User: The target is a gamma-glutamylcyclotransferase AIG2-like domain-containing protein from Croceicoccus mobilis: MMGRPGLVFVYGTLLAGSGTPANLWLEQRSAALGAASVPGRMIAIPTRLGWYPALLPARNPRQRVHGMLMRLDFRPGDWRWLDHYEGVEYRLSRIWAAGRAVHAYRWAAAIPKGAMPIKQGDFLRWLGETGRQPYCEPPPRHQARSRPFDRA

The starting design is a 69-residue minibinder: MSDEERRRERRNAILASFILHRINKTAEVHRLDLSGPKAEVEEAIEAGEDPDAVFDLVERLLAEARRRA

Here is the predicted structure of the unmutated complex.
Amino acid sequence: MMGRPGLVFVYGTLLAGSGTPANLWLEQRSAALGAASVPGRMIAIPTRLGWYPALLPARNPRQRVHGMLMRLDFRPGDWRWLDHYEGVEYRLSRIWAAGRAVHAYRWAAAIPKGAMPIKQGDFLRWLGETGRQPYCEPPPRHQARSRPFDRA
Amino acid sequence: MSDEERRRERRNAILASFILHRINKTAEVHRLDLSGPKAEVEEAIEAGEDPDAVFDLVERLLAEARRRA
Repeated sequence: MMGRPGLVFVYGTLLAGSGTPANLWLEQRSAALGAASVPGRMIAIPTRLGWYPALLPARNPRQRVHGMLMRLDFRPGDWRWLDHYEGVEYRLSRIWAAGRAVHAYRWAAAIPKGAMPIKQGDFLRWLGETGRQPYCEPPPRHQARSRPFDRA
Repeated sequence: MSDEERRRERRNAILASFILHRINKTAEVHRLDLSGPKAEVEEAIEAGEDPDAVFDLVERLLAEARRRA
């Protein structure tokens, strides 16, 4: 097992402002270095519990995905937590961002039915403009489950 | 409640959130019924199993479910 990266670019439900428990977990184990962008295009994937984004290869050099560059302060086991959060549909890949080599989870599965482009490459902005909610699984013991998160 | 108990409860709540996030996302993406695996994993978390053991359990259950699909 080797060189796990010290720098990761996040662009979705791990972002500050997403309101997820995963962001809180990450913030306790990292420091934000600043907003950044990477070459790529973004899609939004729907679920009954909200939307999450995926980073795909750019189709042209103008396509960019916006997010945050994070410096990780991970203990040996923390990578397993993050990998489980992301799942097998993403693959951690090296990319060039902000003048340095960093890593990001890129989508590595078939594109699900109902996926939509996020043309501006900015997930939180897209959520705000469309009134959609980020995918979020709340703590299981006190969650009211009578209605899906994405219903009014 | 002791400080150790409070830390463990917080860790278990985050663990449950991460695991349910993964299980529900997998079920939606692959159109699987994962209600059985979800319940089994929730029981393991409630029983206080070590997070690595819970991750091992999740990996086995999801791999099995995907092979059957």

How does it sit?

Advisor: Its first helix lays Ile14, Leu15 and Phe18 against an aromatic patch formed by target Trp25, Trp81 and Tyr85, then runs past target Tyr135, Glu137 and Glu89. Its third helix sets Phe55 on target Trp81 and pairs Asp52, Asp56 and Glu59 with target Arg80. All structures and binding effects here are predicted, not measured.

User: True or false: Leu20Arg would boost the binder's affinity for the target.

Advisor: False; predicted affinity stays about level. This first-helix position trades packing on target Glu137 for target Pro140 and Phe149, apparently an even exchange. The baseline keeps leucine.

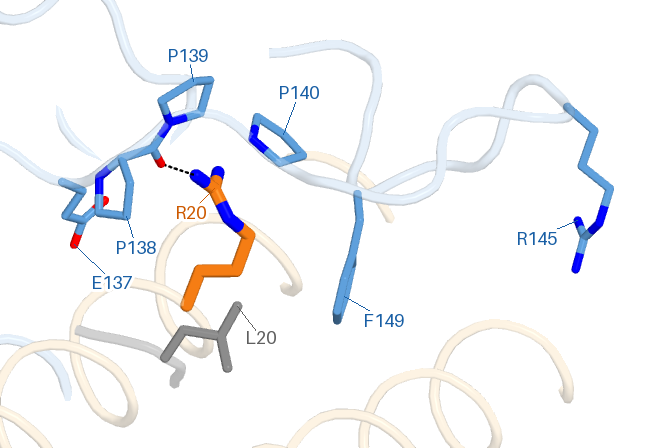
Leu20Arg near target Glu137, Pro140 and Phe149, with the old side chain gray, the new one orange and target residues blue. Each close-up shows one of several predicted models, with close polar atoms joined by dashes; the description keeps to bonds found in a majority of the models.

User: How would Lys25Tyr change the interaction?

Advisor: It is predicted to weaken it. The ring still rests on target Tyr52, but lysine's hydrogen bond to the backbone of target Glu86 disappears. A flexible, positive donor probably suits this spot better, and lysine stays.

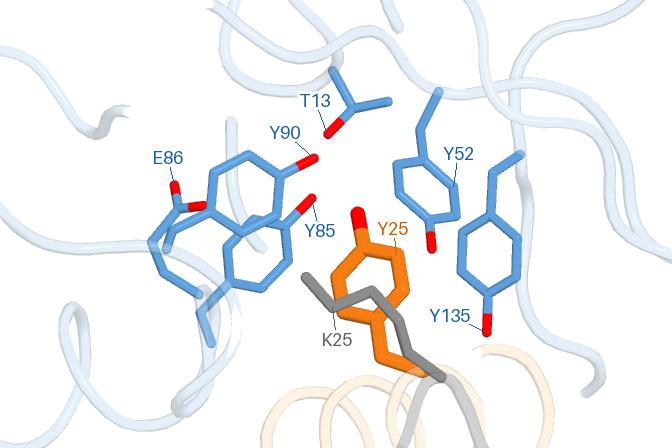
Lys25Tyr near target Tyr52 and Glu86.

User: With Arg22Tyr/Asp52Asn, is binding tightened or loosened?

Advisor: Loosened, by the look of the model, so neither is kept. Tyr22 retains arginine's packing on target His84 and Gly87, but neutral Asn52 gives up the salt bridge to target Arg80. The binder shifts, and its Glu59 loses that partner too. Either change could be responsible.

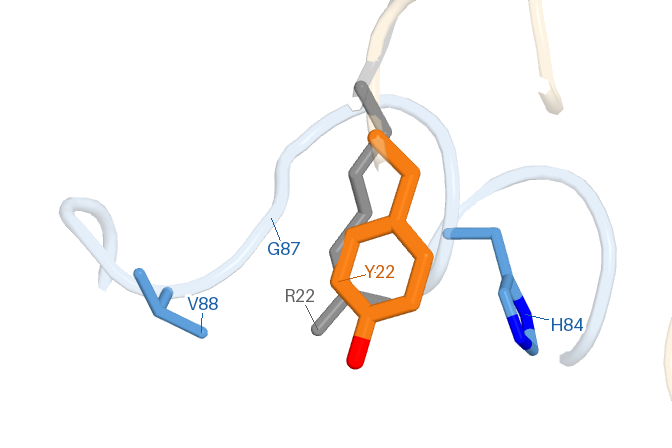
Arg22Tyr beside target His84 and Gly87.

User: True or false: Ile14Phe/Glu59Lys would raise affinity.

Advisor: False; predicted affinity goes down, and the baseline stands. Phe14 reaches beyond target Trp25 to Pro21 and Trp81, but Lys59 abandons glutamate's bonds to target Arg80 and His84, and the binder moves. Positive charge near Arg80 may cost more than the ring gains.

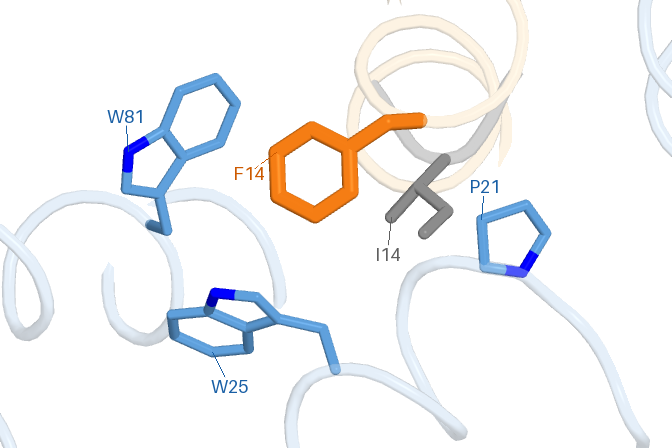
Ile14Phe among target Pro21, Trp25 and Trp81.

User: What would Phe18Tyr do to the interaction?

Advisor: It would weaken it greatly, the prediction says, leaving no reliable bound structure. Phe18 nestles among target Ala22, Trp25, Trp81 and Tyr85. Only a hydroxyl is added, which suggests this pocket lacks room or a polar partner for it. Phenylalanine stays.

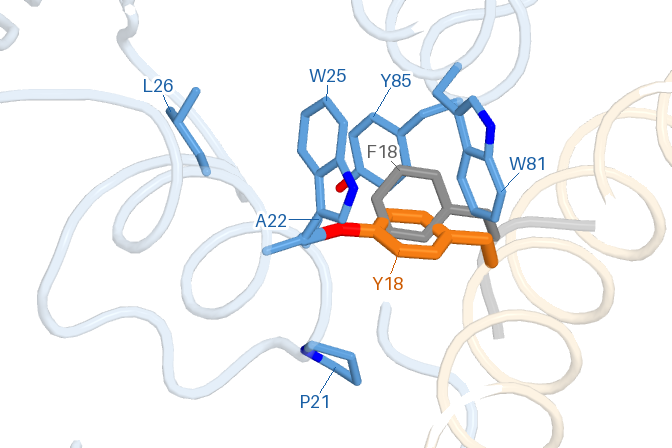
Phe18Tyr among target Ala22, Trp25, Trp81 and Tyr85.

User: Does Thr26Tyr/Phe55His tighten or loosen binding?

Advisor: It is expected to loosen it, so both are dropped. Tyr26 leans on target Glu89, which threonine only grazes. His55 hydrogen-bonds to target His84 but loses phenylalanine's packing on target Arg80 and Trp81, and the binder shifts. That lost nonpolar cover is a plausible, unisolated cause.

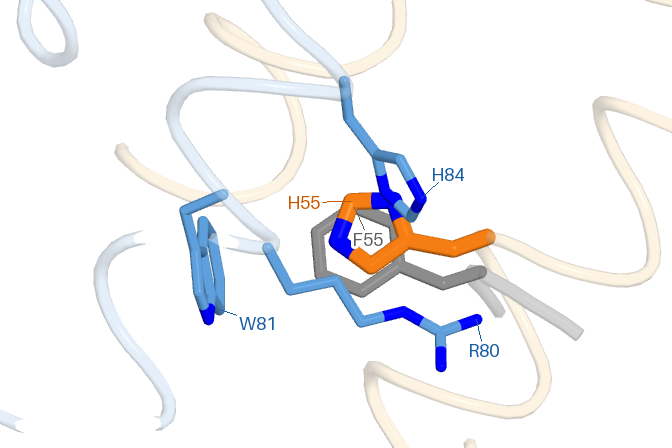
Phe55His beside target Arg80, Trp81 and His84.

User: True or false: Leu15Trp/Leu20Lys would boost affinity.

Advisor: False; predicted affinity falls sharply, and the mutant finds no dependable placement. The leucines, which stay, rest on target Trp81 and Glu137 respectively. Since position 20 tolerates arginine, crowding by Trp15 seems the likelier problem.

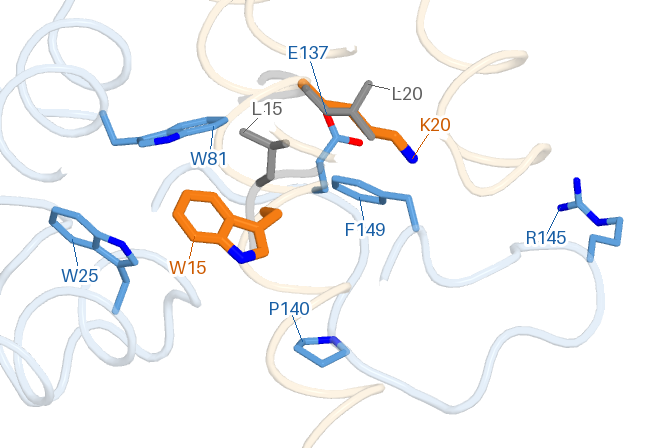
Leu15Trp/Leu20Lys near target Trp25, Trp81 and Glu137.

User: How would Arg11Gln/Phe18Tyr/Glu46Leu affect the interaction?

Advisor: It is predicted to weaken it severely, with no trustworthy complex, so none is kept. Binder Arg11 has no stable contact to lose, while replacing second-helix Glu46 removes a salt bridge partner for target Arg141. Phe18Tyr could explain the result by itself.

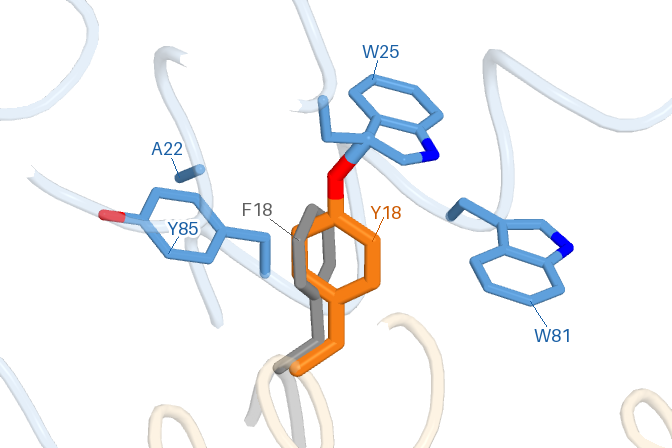
Phe18Tyr surrounded by target Ala22, Trp25, Trp81 and Tyr85.

User: With Ile14Ser/Arg22Tyr, is binding tighter or looser?

Advisor: Much looser in the model, and the baseline holds. The binder docks differently: Ser14 touches target Pro21 instead of Trp25, and Tyr22 leaves target Gly87 to lie on Trp81 and His84. Small, polar serine probably covers Trp25 poorly, though tyrosine may share the blame.

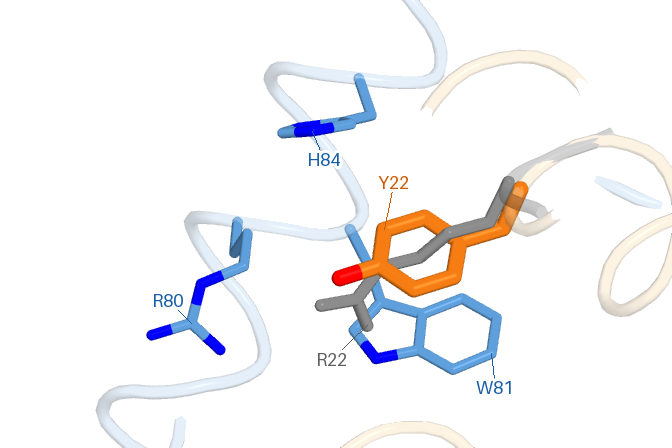
Arg22Tyr near target Arg80, Trp81 and His84, with the old binder overlaid on the new pose.

User: True or false: Phe18Tyr/Leu20Tyr/Asp56Glu would increase affinity.

Advisor: False; computed affinity drops steeply, and all are discarded. No credible complex shows whether Tyr20 can replace leucine on target Glu137, or Glu56 keep aspartate's bridge to target Arg80. The pocket hydroxyl remains the main suspect.

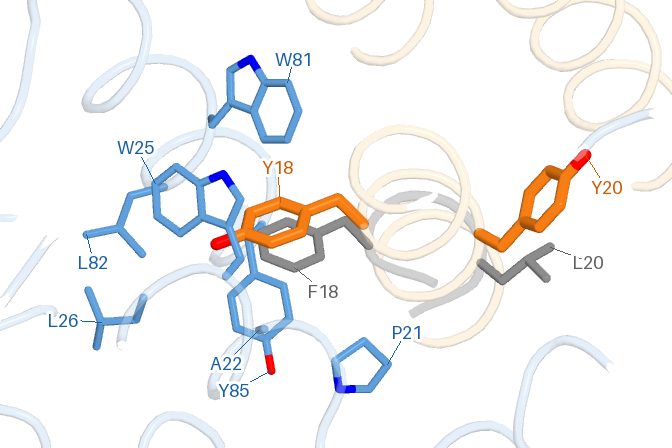
Phe18Tyr/Leu20Tyr with target Pro21, Trp25, Trp81 and Tyr85.

User: How would Phe18Val/Asp56Glu change the interaction?

Advisor: It would be expected to weaken it greatly; no binding mode is convincing, and neither is adopted. Valine is nonpolar but probably too short to fill phenylalanine's pocket. The longer acid facing target Arg80 may also contribute.

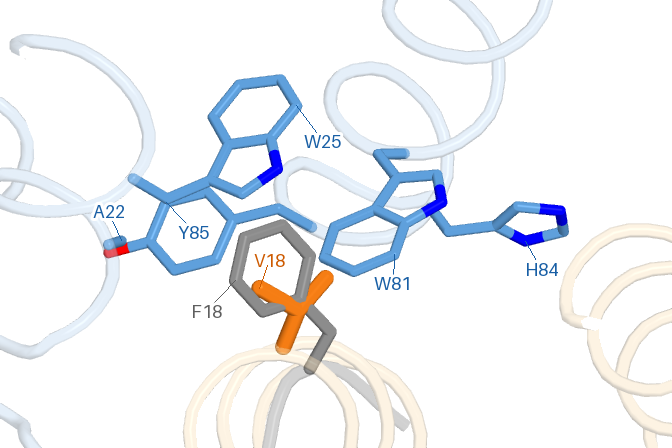
Phe18Val among target Ala22, Trp25, Trp81 and Tyr85.

User: Is binding tightened or loosened by Phe18Tyr/His21Phe/Val29Lys?

Advisor: Greatly loosened, as modelled, with no reliable docking. In the baseline, which stands, His21 lies on target Tyr85 and Tyr135, and Val29 on target Glu89. With Phe18Tyr present, little can be learned about either position.

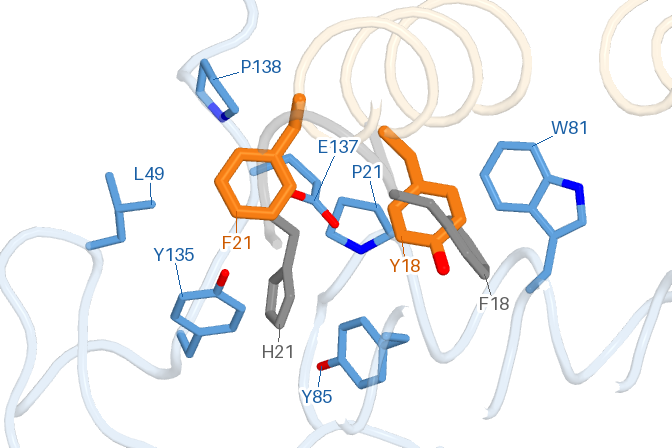
Phe18Tyr/His21Phe near target Trp81, Tyr85 and Tyr135.

User: True or false: Ile19Asn would boost affinity.

Advisor: True, predicted affinity goes up substantially, making this the new baseline. On the first helix, isoleucine makes no lasting target contact, whereas asparagine packs on target Trp81 and hydrogen-bonds to target His84. Binder Asp52 also gains a hydrogen bond to Trp81. A compact amide seems to suit the aromatic patch's polar rim, outweighing losses such as binder Glu59's bridge to target Arg80.

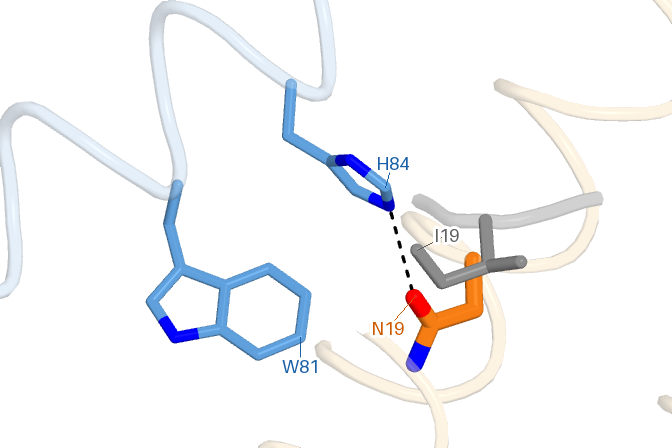
Ile19Asn beside target Trp81 and His84.

User: How would Arg10Glu/Arg31Gly alter the interaction?

Advisor: It is predicted to strengthen it, and both join the baseline. Glu10 packs on target Leu24, where arginine has no firm contact, and binder Ile14 gains target Pro21. In the binder's loop, Gly31 removes a positive charge close to target Lys113. Added packing and reduced repulsion may each help.

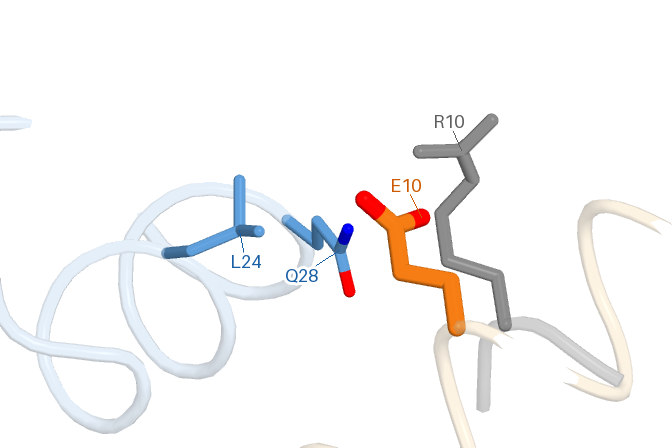
Arg10Glu near target Leu24 and Gln28.

User: With Asn12Asp/Lys25Arg/Ser35Ala, is binding tightened or loosened?

Advisor: Tightened, by the look of the prediction, and all carry forward. Arg25 keeps lysine's contacts with target Tyr52, Tyr135 and the Glu86 backbone. It loses a hydrogen bond to target Tyr85 but adds Tyr90 packing, a Glu89 salt bridge and a backbone hydrogen bond to Tyr135. Its broad, charged tip plausibly suits these rings and acids. Binder positions 12 and 35 make no regular target contact before or after, though indirect effects are possible.

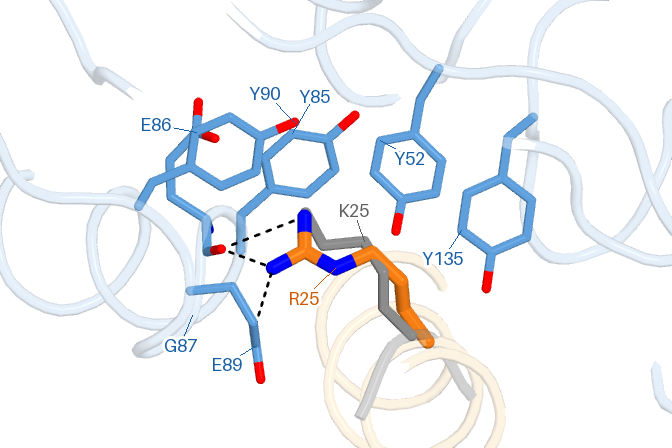
Lys25Arg among target Tyr52, Glu86, Glu89, Tyr90 and Tyr135.

User: True or false: Ser17Ala/Arg22Lys would raise affinity.

Advisor: False; predicted affinity goes down sharply, so neither is kept. Ala17 still touches target Pro21 but lacks serine's hydroxyl for bonding to the target Glu137 backbone. Lys22 keeps target His84 but loses Gly87. Both losses may matter despite the conservative chemistry.

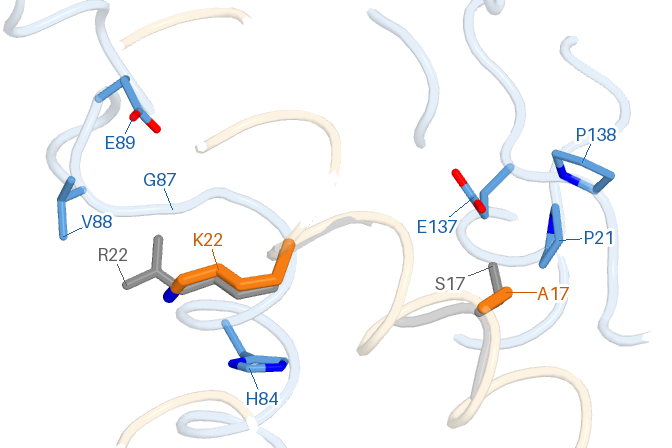
Ser17Ala/Arg22Lys near target Pro21, His84, Gly87 and Glu137.

User: Which design comes out best?

Advisor: The one carrying Arg10Glu/Asn12Asp/Ile19Asn/Lys25Arg/Arg31Gly/Ser35Ala, predicted to bind far better than the start, with a confidently modelled interface: MSDEERRREERDAILASFNLHRINRTAEVHGLDLAGPKAEVEEAIEAGEDPDAVFDLVERLLAEARRRA

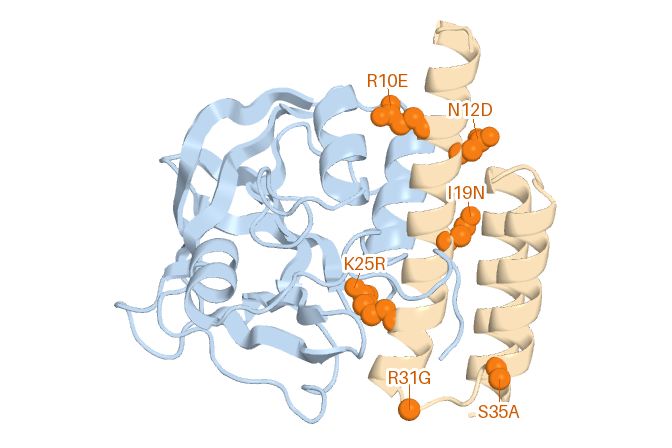
The final complex, with the target pale blue, the binder pale orange and side chains that differ from the start as orange spheres.

User: What does this target want from a binder?

Advisor: The predictions favor a nonpolar core on target Trp25, Trp81 and Tyr85: binder Phe18, flanked by Ile14, Leu15 and Phe55. Around it they favor hydrogen bonding, most clearly from Asn19 to target His84, and probably from Ser17 to the target Glu137 backbone. They also favor binder Arg22 by target Gly87, Arg25 reaching target Glu89, and acids on the third helix near target Arg80 and His84. Binder position 20 tolerates leucine or arginine.

They argue against tyrosine at binder positions 18 and 25. Less certainly, since these changes come in groups, they disfavor shrinking Phe18, enlarging Leu15, making positions 14 or 55 polar, and placing positive charge near target Arg80 or Lys113.